Biochemist: A surface that mixes oily side chains with charged ones poses a problem: a binder has to cover the first without stranding the second away from water. What are we working with?

Structural biologist: The target is a 6-phosphogluconate dehydrogenase NADP-binding domain-containing protein from Pseudomonadota, and the binder is a nanobody. Every structure and outcome here is a computed prediction, with nothing measured in an assay.

Biochemist: Here is the target sequence: MPRVAFIGLGRMGHGMAGRYLDAGFTVTLWNRSKAKAEDLIARGATWATSPEDAAIDADAVVTMVADDGASRAVWLGPKGAAKTAKAGTIAIECSTVSYDHVREMGRELNARGLIYVDCP

And the starting nanobody, numbered sequentially along its chain: QVQLQESGGGLVQAGGSLRLSCAASGNLSNTLLMGWYRQAPGKEREFVAGILGGLRNLYADSVKGRFTISRDNAKNTVYLQMNSLKPEDTAVYYCAVRKGGPVPGSPPEIYWGQGTQVTVSS

Co-folded model of the target and the binder:
Amino acid sequence: MPRVAFIGLGRMGHGMAGRYLDAGFTVTLWNRSKAKAEDLIARGATWATSPEDAAIDADAVVTMVADDGASRAVWLGPKGAAKTAKAGTIAIECSTVSYDHVREMGRELNARGLIYVDCP
Amino acid sequence: QVQLQESGGGLVQAGGSLRLSCAASGNLSNTLLMGWYRQAPGKEREFVAGILGGLRNLYADSVKGRFTISRDNAKNTVYLQMNSLKPEDTAVYYCAVRKGGPVPGSPPEIYWGQGTQVTVSS
Repeated sequence: MPRVAFIGLGRMGHGMAGRYLDAGFTVTLWNRSKAKAEDLIARGATWATSPEDAAIDADAVVTMVADDGASRAVWLGPKGAAKTAKAGTIAIECSTVSYDHVREMGRELNARGLIYVDCP
Repeated sequence: QVQLQESGGGLVQAGGSLRLSCAASGNLSNTLLMGWYRQAPGKEREFVAGILGGLRNLYADSVKGRFTISRDNAKNTVYLQMNSLKPEDTAVYYCAVRKGGPVPGSPPEIYWGQGTQVTVSS
């Protein structure tokens, strides 16, 4: 089964990760608070210690975080997913972020060999 | 092995519509994304639309609101409804199946159709 990392477990992110678990995907989770992941871990998801850790082995990385700044931090920050995501990884931005942010992130992540797609 | 057969391309005037179809057969286990890419002359192949794990529809920014991807699970067929076409949409459109990498962390495996030409005249 394909491997999907979910970064950000607000209500929407939590629900989406659960649906992929139900569909039989291998799911890895990161969230600022681990407490929001505990029920999904009990259902077979794997916890990651950082976005960087979550992206190791992922076929796709989904982010659902609060804003432009949080999005940039989880992708391109010191422990960001872009440090470990392999070339060809699909980078899916489901966060509510500005149009300018999506354009800039697309340029930066595509230059690293990722396929950046926004999915609000 | 995955075989992909596209259909539905053609010539259309700006503002018009086309519907592309892609029938998939063969080993579809481990499929991450099924969808469409396009390549205009002199440009790199780019993502257009796809269905991630059968659960979420993804669209490139340039086609949002104009293109709709859908799937007939019984036929292993995806469709791309393309409305409000612009000359910039002119390209060869490729159906693609992206599988998860063969081992954890490896690059994904991508299977391509032969492509179908879409030409949008002004």

How do they meet?

Structural biologist: The binder's CDR2 lies against the target's helical M16, R19 and Y20, strand residues I92 and V117, and loop residue C119. CDR1 covers the target's N-terminus and I90, while CDR3 reaches its charged R3, D57 and D59. This is our working design, and each trial is built on it and compared with it until something better replaces it.

Biochemist: In the first trial, is binding impaired by L55F with G105A?

Structural biologist: Yes, it's predicted to be impaired. In CDR2, L55 rests on the target's R19 and Y20; phenylalanine keeps Y20 but trades R19 for A23. In CDR3, G105 grazes the target's R3, D57 and K86, and alanine grazes only D57. The flat ring may suit the helix less well, though either substitution could be responsible.

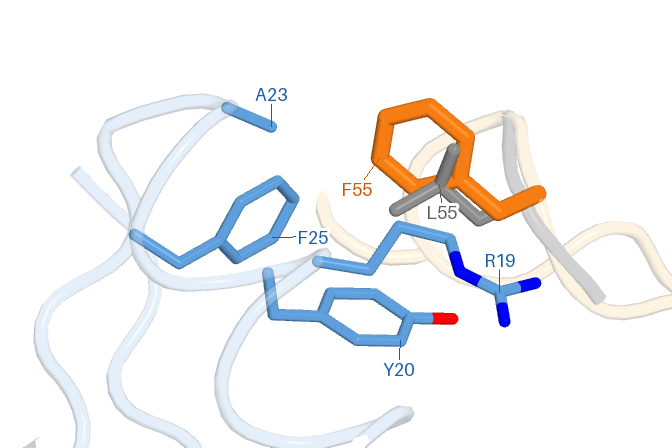
L55F beside target R19, Y20 and A23, with the old side chain gray, the new one orange and target residues blue. In every panel, a dashed line is a polar contact in that particular model; the discussion ignores those that don't recur across predictions.

Biochemist: T31H and L32M, both in CDR1: good idea or bad idea for binding?

Structural biologist: Bad idea; predicted binding drops sharply. T31 only brushes the target's P2 and F25, but L32 nestles against its P2, D59 and A60. The variant has no reliable placement, so I can't describe new contacts. Perhaps this corner needs leucine's shape, or lacks room for histidine.

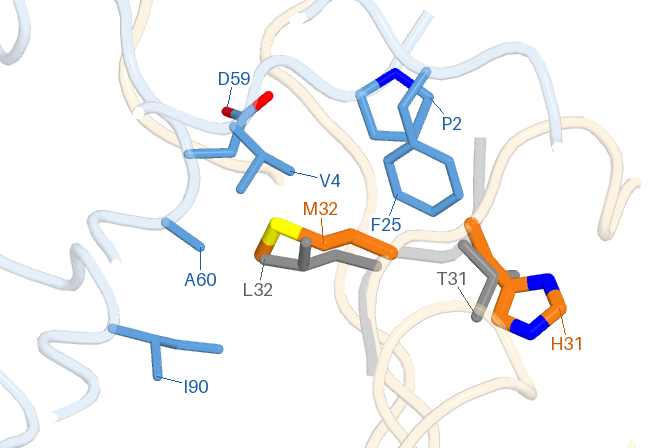
L32M and T31H near target P2, F25, D59 and A60.

Biochemist: Any binding penalty from L55E with P108F?

Structural biologist: Yes, a large predicted penalty, and the nanobody docks differently. You might expect glutamate to pair with the target's R19, but E55 holds no lasting contact. In CDR3, P108 skims the target's G88, whereas F108 lies on I90 in the new arrangement. That apparently can't make up for the packing lost on the helix.

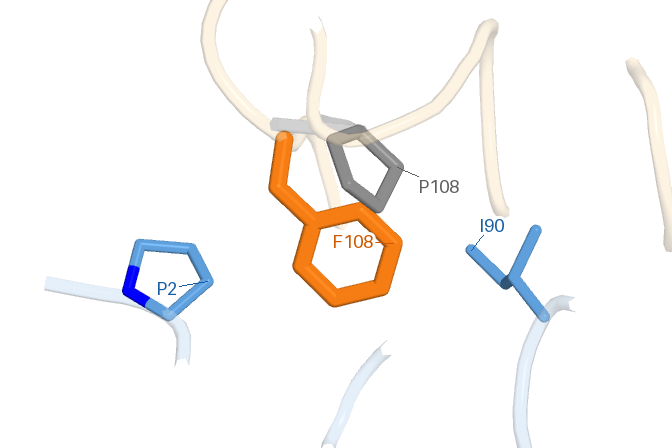
P108F with target P2 and I90.

Biochemist: Is the L52D, L55I variant a stronger binder?

Structural biologist: No, it's predicted to be far weaker, with no trustworthy pose. The binder's L52 sits against the target's Y20 and I92, and its backbone hydrogen-bonds to Y20. Burying aspartate there probably costs too much in lost hydration, although isoleucine's different branching at 55 may contribute.

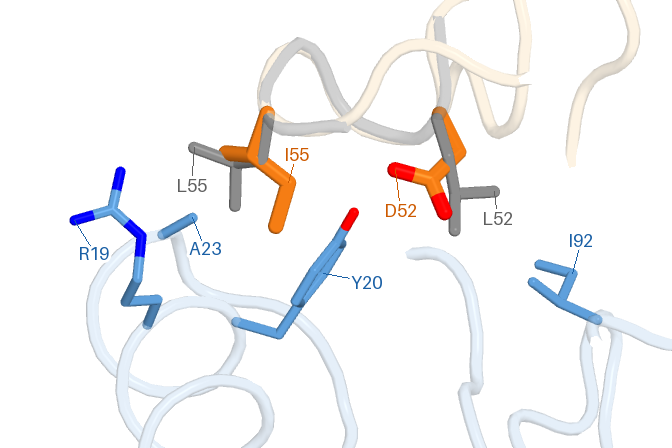
L52D and L55I near target R19, Y20, A23 and I92.

Biochemist: Does binding suffer with V103Y and G105Y in CDR3?

Structural biologist: Yes, badly, in the prediction. V103's backbone hydrogen bond to the target's R3 disappears. Y103 instead lies against R3 and D57, and Y105's backbone bonds to D57, but the binder's P104 loses its hold on those same residues. The rings seem to displace a neighbour that already fits.

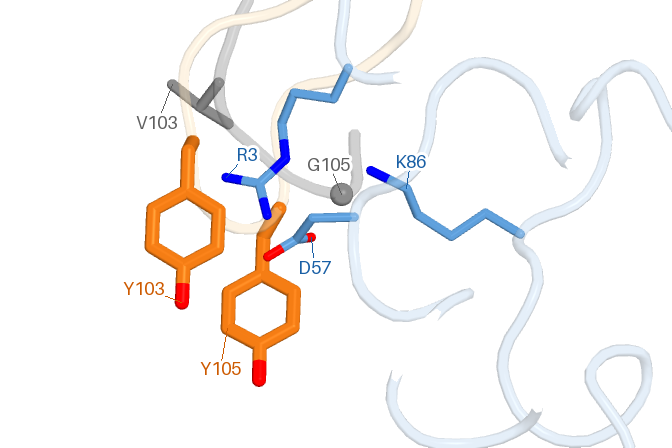
G105Y and V103Y with target R3, D57 and K86.

Biochemist: Would L33T with G101P be a good move or a bad one?

Structural biologist: A bad one; computed binding falls steeply. In CDR1, L33 packs against the target's I90, which the smaller threonine hardly reaches. In CDR3, G101's backbone hydrogen-bonds to the target's R3 and D59, while proline merely grazes D59. Proline has no amide hydrogen and restricts the backbone, which may explain that. The binder's P104 also loses its packing, and its R56 ends up near the target's like-charged R19.

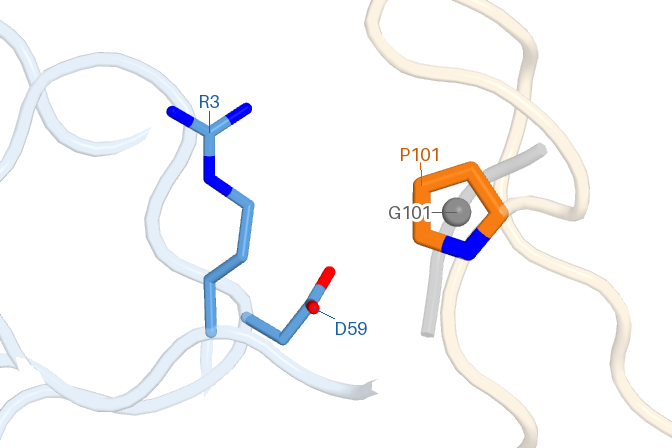
G101P with target R3 and D59.

Biochemist: Is there a cost to L52Q with V103L?

Structural biologist: Yes, a heavy predicted cost, along with a changed pose. Q52 leaves the target's Y20 and I92 and only brushes N110, I115 and Y116. L103 gives up the bond to the target's R3 and ends up skimming Y20. Even an uncharged polar residue may be unwelcome at 52, though this pair can't prove it.

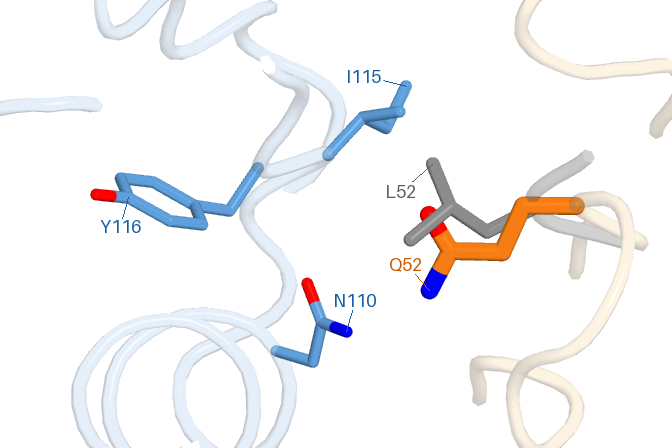
L52Q with target N110, I115 and Y116.

Biochemist: Does L33D with R98S make a tighter binder?

Structural biologist: No, a much weaker one is predicted, without a dependable placement. The binder's L33 and CDR3 residue R98 both cover the target's I90, and R98 hydrogen-bonds to the backbone of G88. Shortening both probably uncovers I90 and puts a charge beside it.

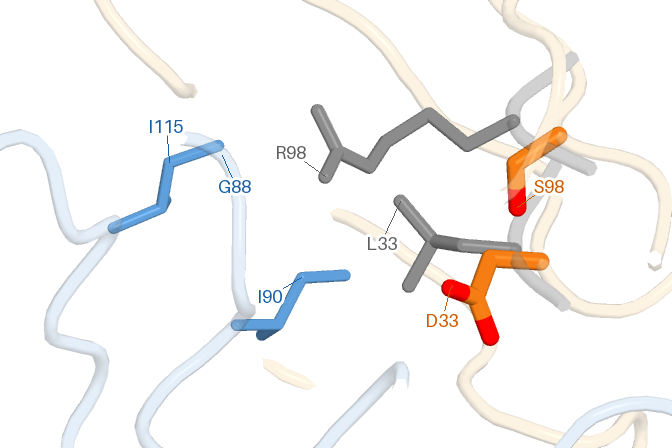
L33D and R98S near target G88, I90 and I115.

Biochemist: Do L32V and G100K impair binding?

Structural biologist: Yes, severely, according to the model. V32 keeps the target's P2 and D59 but loses A60. In CDR3, G100 just brushes the target's R3 and D59; lysine packs on M1 and D59 and forms salt bridges with D57 and D59, though close to the positive K86. The binder gains contacts from L52 to A60 and G105 to D57, but loses those from R98 to I90, G101 to D59 and P104 to R3. Salt bridges apparently don't repay the disturbance.

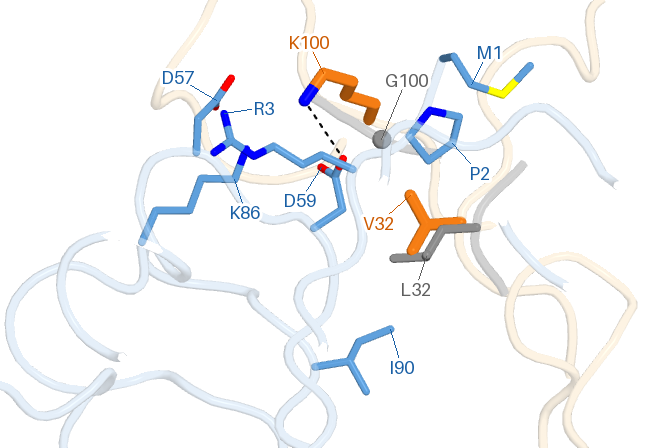
L32V and G100K with target M1, P2, D57, D59 and K86.

Biochemist: T31V with L52Y: good or bad for binding?

Structural biologist: Bad; predicted binding plunges, and no convincing pose emerges. Valine is close to threonine in size, so I suspect tyrosine, which may crowd the target's Y20 and I92. With the aspartate and glutamine variants, that suggests position 52 needs both leucine's size and its oiliness.

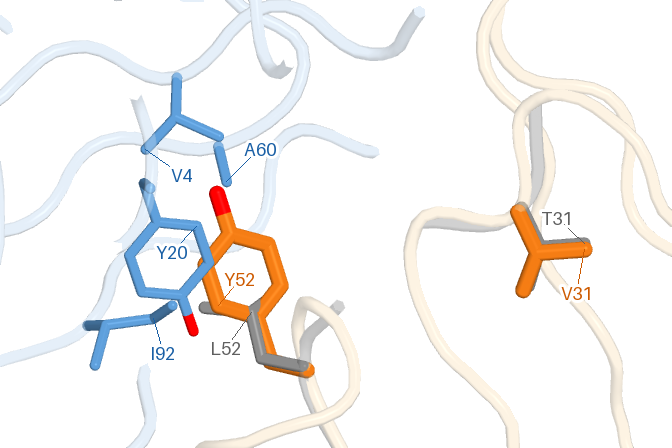
L52Y and T31V near target V4, Y20, A60 and I92.

Biochemist: Any penalty for L58F with P104Q?

Structural biologist: Yes, a large one in the prediction, and the docking becomes uncertain. In CDR2, L58 fits against the target's I92, V117 and C119, where a ring may be too bulky. Glutamine also removes the proline that rests on the target's R3 and D57 and probably stiffens CDR3.

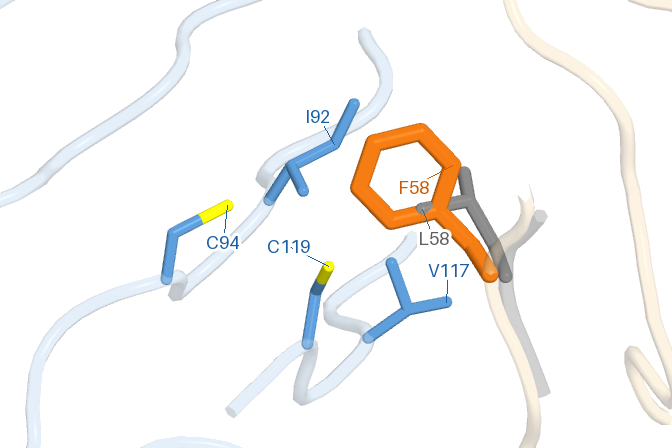
L58F with target I92, C94, V117 and C119.

Biochemist: Is the L32P, V103R variant stronger?

Structural biologist: No, it's modelled as far weaker, with no settled pose. Proline could distort CDR1 and forfeit L32's packing on the target's P2, D59 and A60. Arginine at 103 would bring a positive charge near the target's R3. Either is a plausible cause.

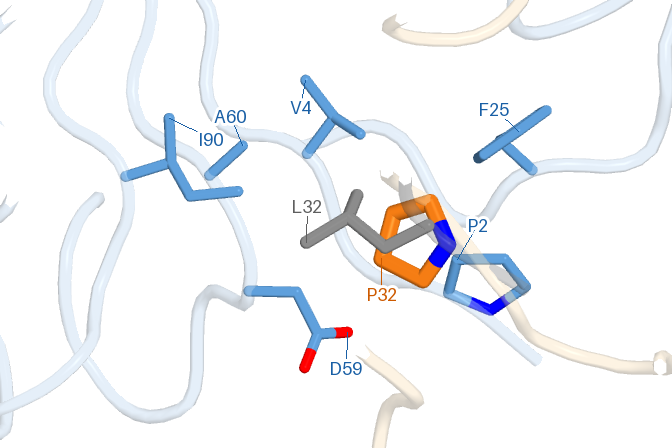
L32P near target P2, F25, D59 and A60.

Biochemist: Is binding hurt by L32I with L33F?

Structural biologist: Yes, it's predicted to be much worse. I32 keeps the target's P2 and A60 and exchanges D59 for F25. F33 still covers the target's I90, and the binder's R98 gains contact with I115. These contacts don't explain so large a loss.

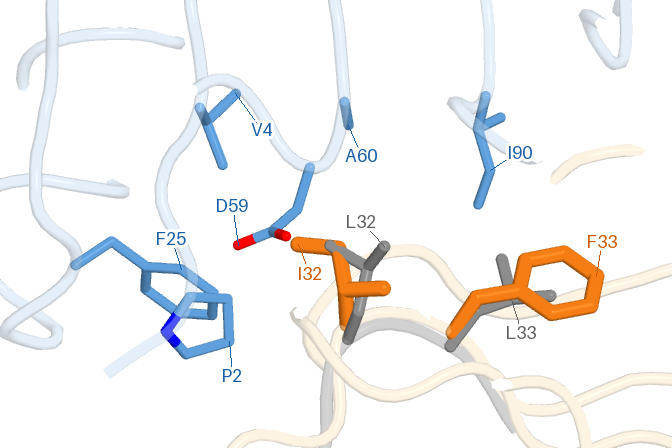
L32I and L33F with target P2, F25, D59, A60 and I90.

Biochemist: T31L with G100M, then: good idea or bad?

Structural biologist: Bad idea; expected binding drops a long way, and the variant can't be placed reliably. The original residues make only glancing contact, T31 with the target's P2 and F25, and G100 with its R3 and D59. Light contact need not mean spare room, and glycine may allow a bend that other residues resist.

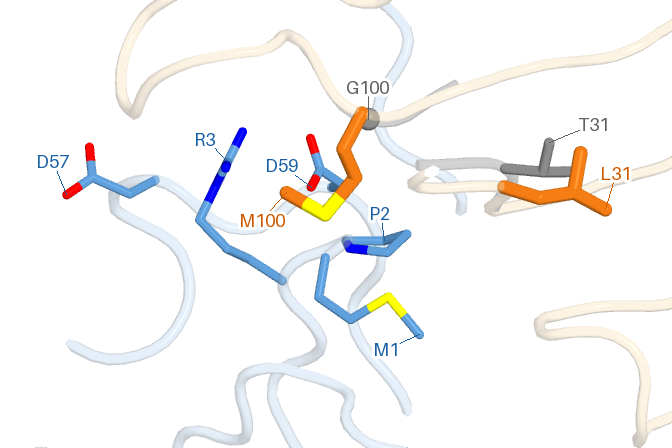
G100M and T31L near target M1, P2, R3 and D59.

Biochemist: Any binding penalty from R56M with E109P?

Structural biologist: None; it's a predicted bonus. In CDR2, R56 lies on the target's M16 and Y20 and hydrogen-bonds to the backbone of C119. Methionine gives up that bond but keeps the packing and extends it to C119. A flexible, uncharged chain plausibly suits this oily patch, especially with the target's R19 nearby. Neither glutamate nor proline at 109 holds a contact, but proline could help by shaping CDR3, so the credit stays with the pair. Both substitutions enter the working design.

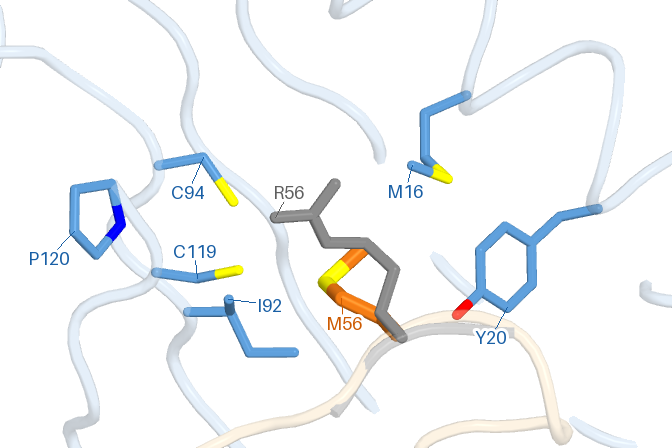
R56M with target M16, Y20, C94 and C119.

Biochemist: On that background, does L55F with L58Y make a stronger binder?

Structural biologist: No, a far weaker one by prediction, with no credible pose. The leucines had covered the target's R19 and Y20, and its I92, V117 and C119, respectively. Each position has now had rings in separate losing trials, so I infer that leucine fits better. The working design keeps both leucines.

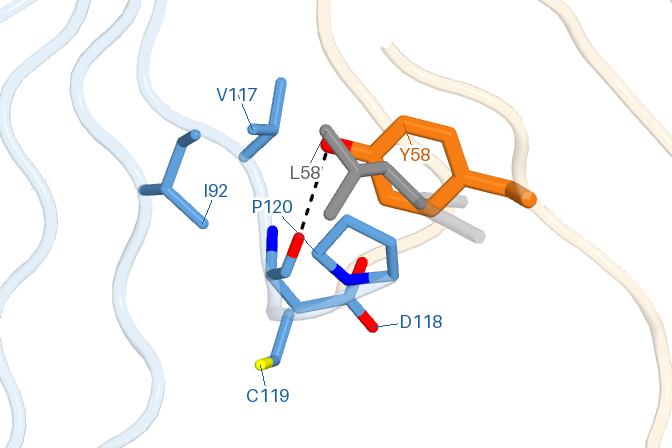
L58Y near target I92, V117, D118 and C119.

Biochemist: Is binding impaired by R98T with P107K?

Structural biologist: Not at all; it's predicted to be enhanced. T98 loses arginine's hydrogen bond to the target's G88 and only grazes I90. Meanwhile, CDR3's K107 packs against the target's A87, which proline just brushed. That packing or a freer loop may outweigh the loss, but I can't separate the substitutions. Since R98 can be replaced, the earlier L33D and R98S result may owe more to the aspartate. The working design takes both substitutions.

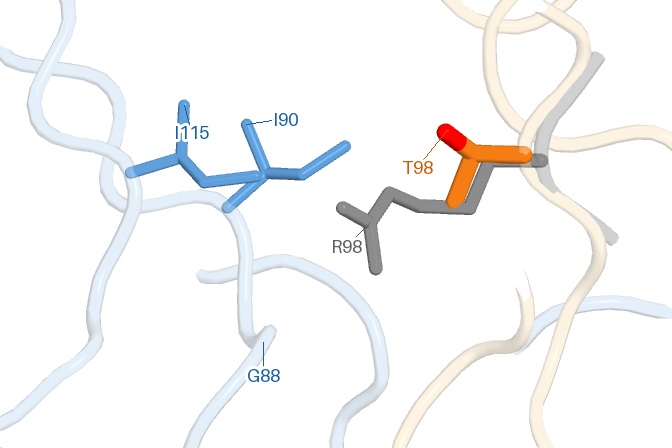
R98T with target G88, I90 and I115.

Biochemist: Which design is best overall?

Structural biologist: The one carrying R56M, R98T, P107K and E109P, predicted to bind far better than the start, with a confidently modelled interface: QVQLQESGGGLVQAGGSLRLSCAASGNLSNTLLMGWYRQAPGKEREFVAGILGGLMNLYADSVKGRFTISRDNAKNTVYLQMNSLKPEDTAVYYCAVTKGGPVPGSKPPIYWGQGTQVTVSS

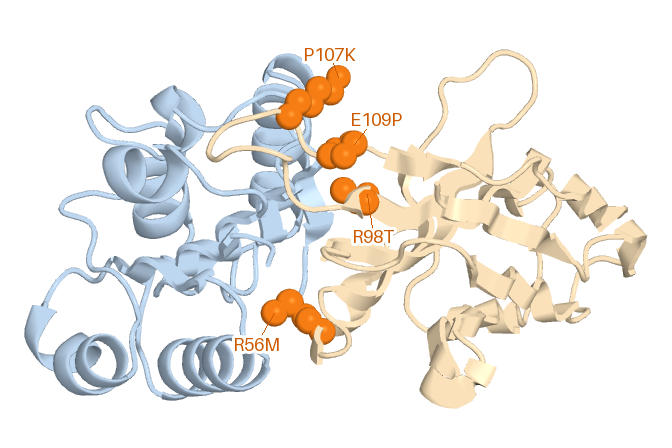
The final complex, with the target pale blue, the binder pale orange and side chains that differ from the start as orange spheres.

Biochemist: So what does this target want from a binder?

Structural biologist: The predictions favor a continuous, close-fitting hydrophobic surface. In CDR2, that means leucines at 52, 55 and 58 over the target's R19, Y20, I92, V117 and C119, with methionine at 56 against M16, Y20, C94 and C119. In CDR1, they favor leucines at 32 and 33 over the target's P2, A60 and I90. From the framework, F47 covers the target's V117 and K64 forms a salt bridge with D118, though neither is varied here.

In CDR3, they favor glycines at 100 and 101, the latter hydrogen-bonding to the target's D59, and P104 against its R3 and D57. Threonine at 98 with lysine at 107 also does well, as does P109 alongside M56.

They disfavor polar residues or rings in place of those leucines, even subtle reshaping of the CDR1 pair, and added bulk at 31, 100, 103 or 105. Because every trial pairs substitutions, these single-position preferences remain inferences, but preserving the existing fit appears to matter more than adding a salt bridge or a bigger side chain.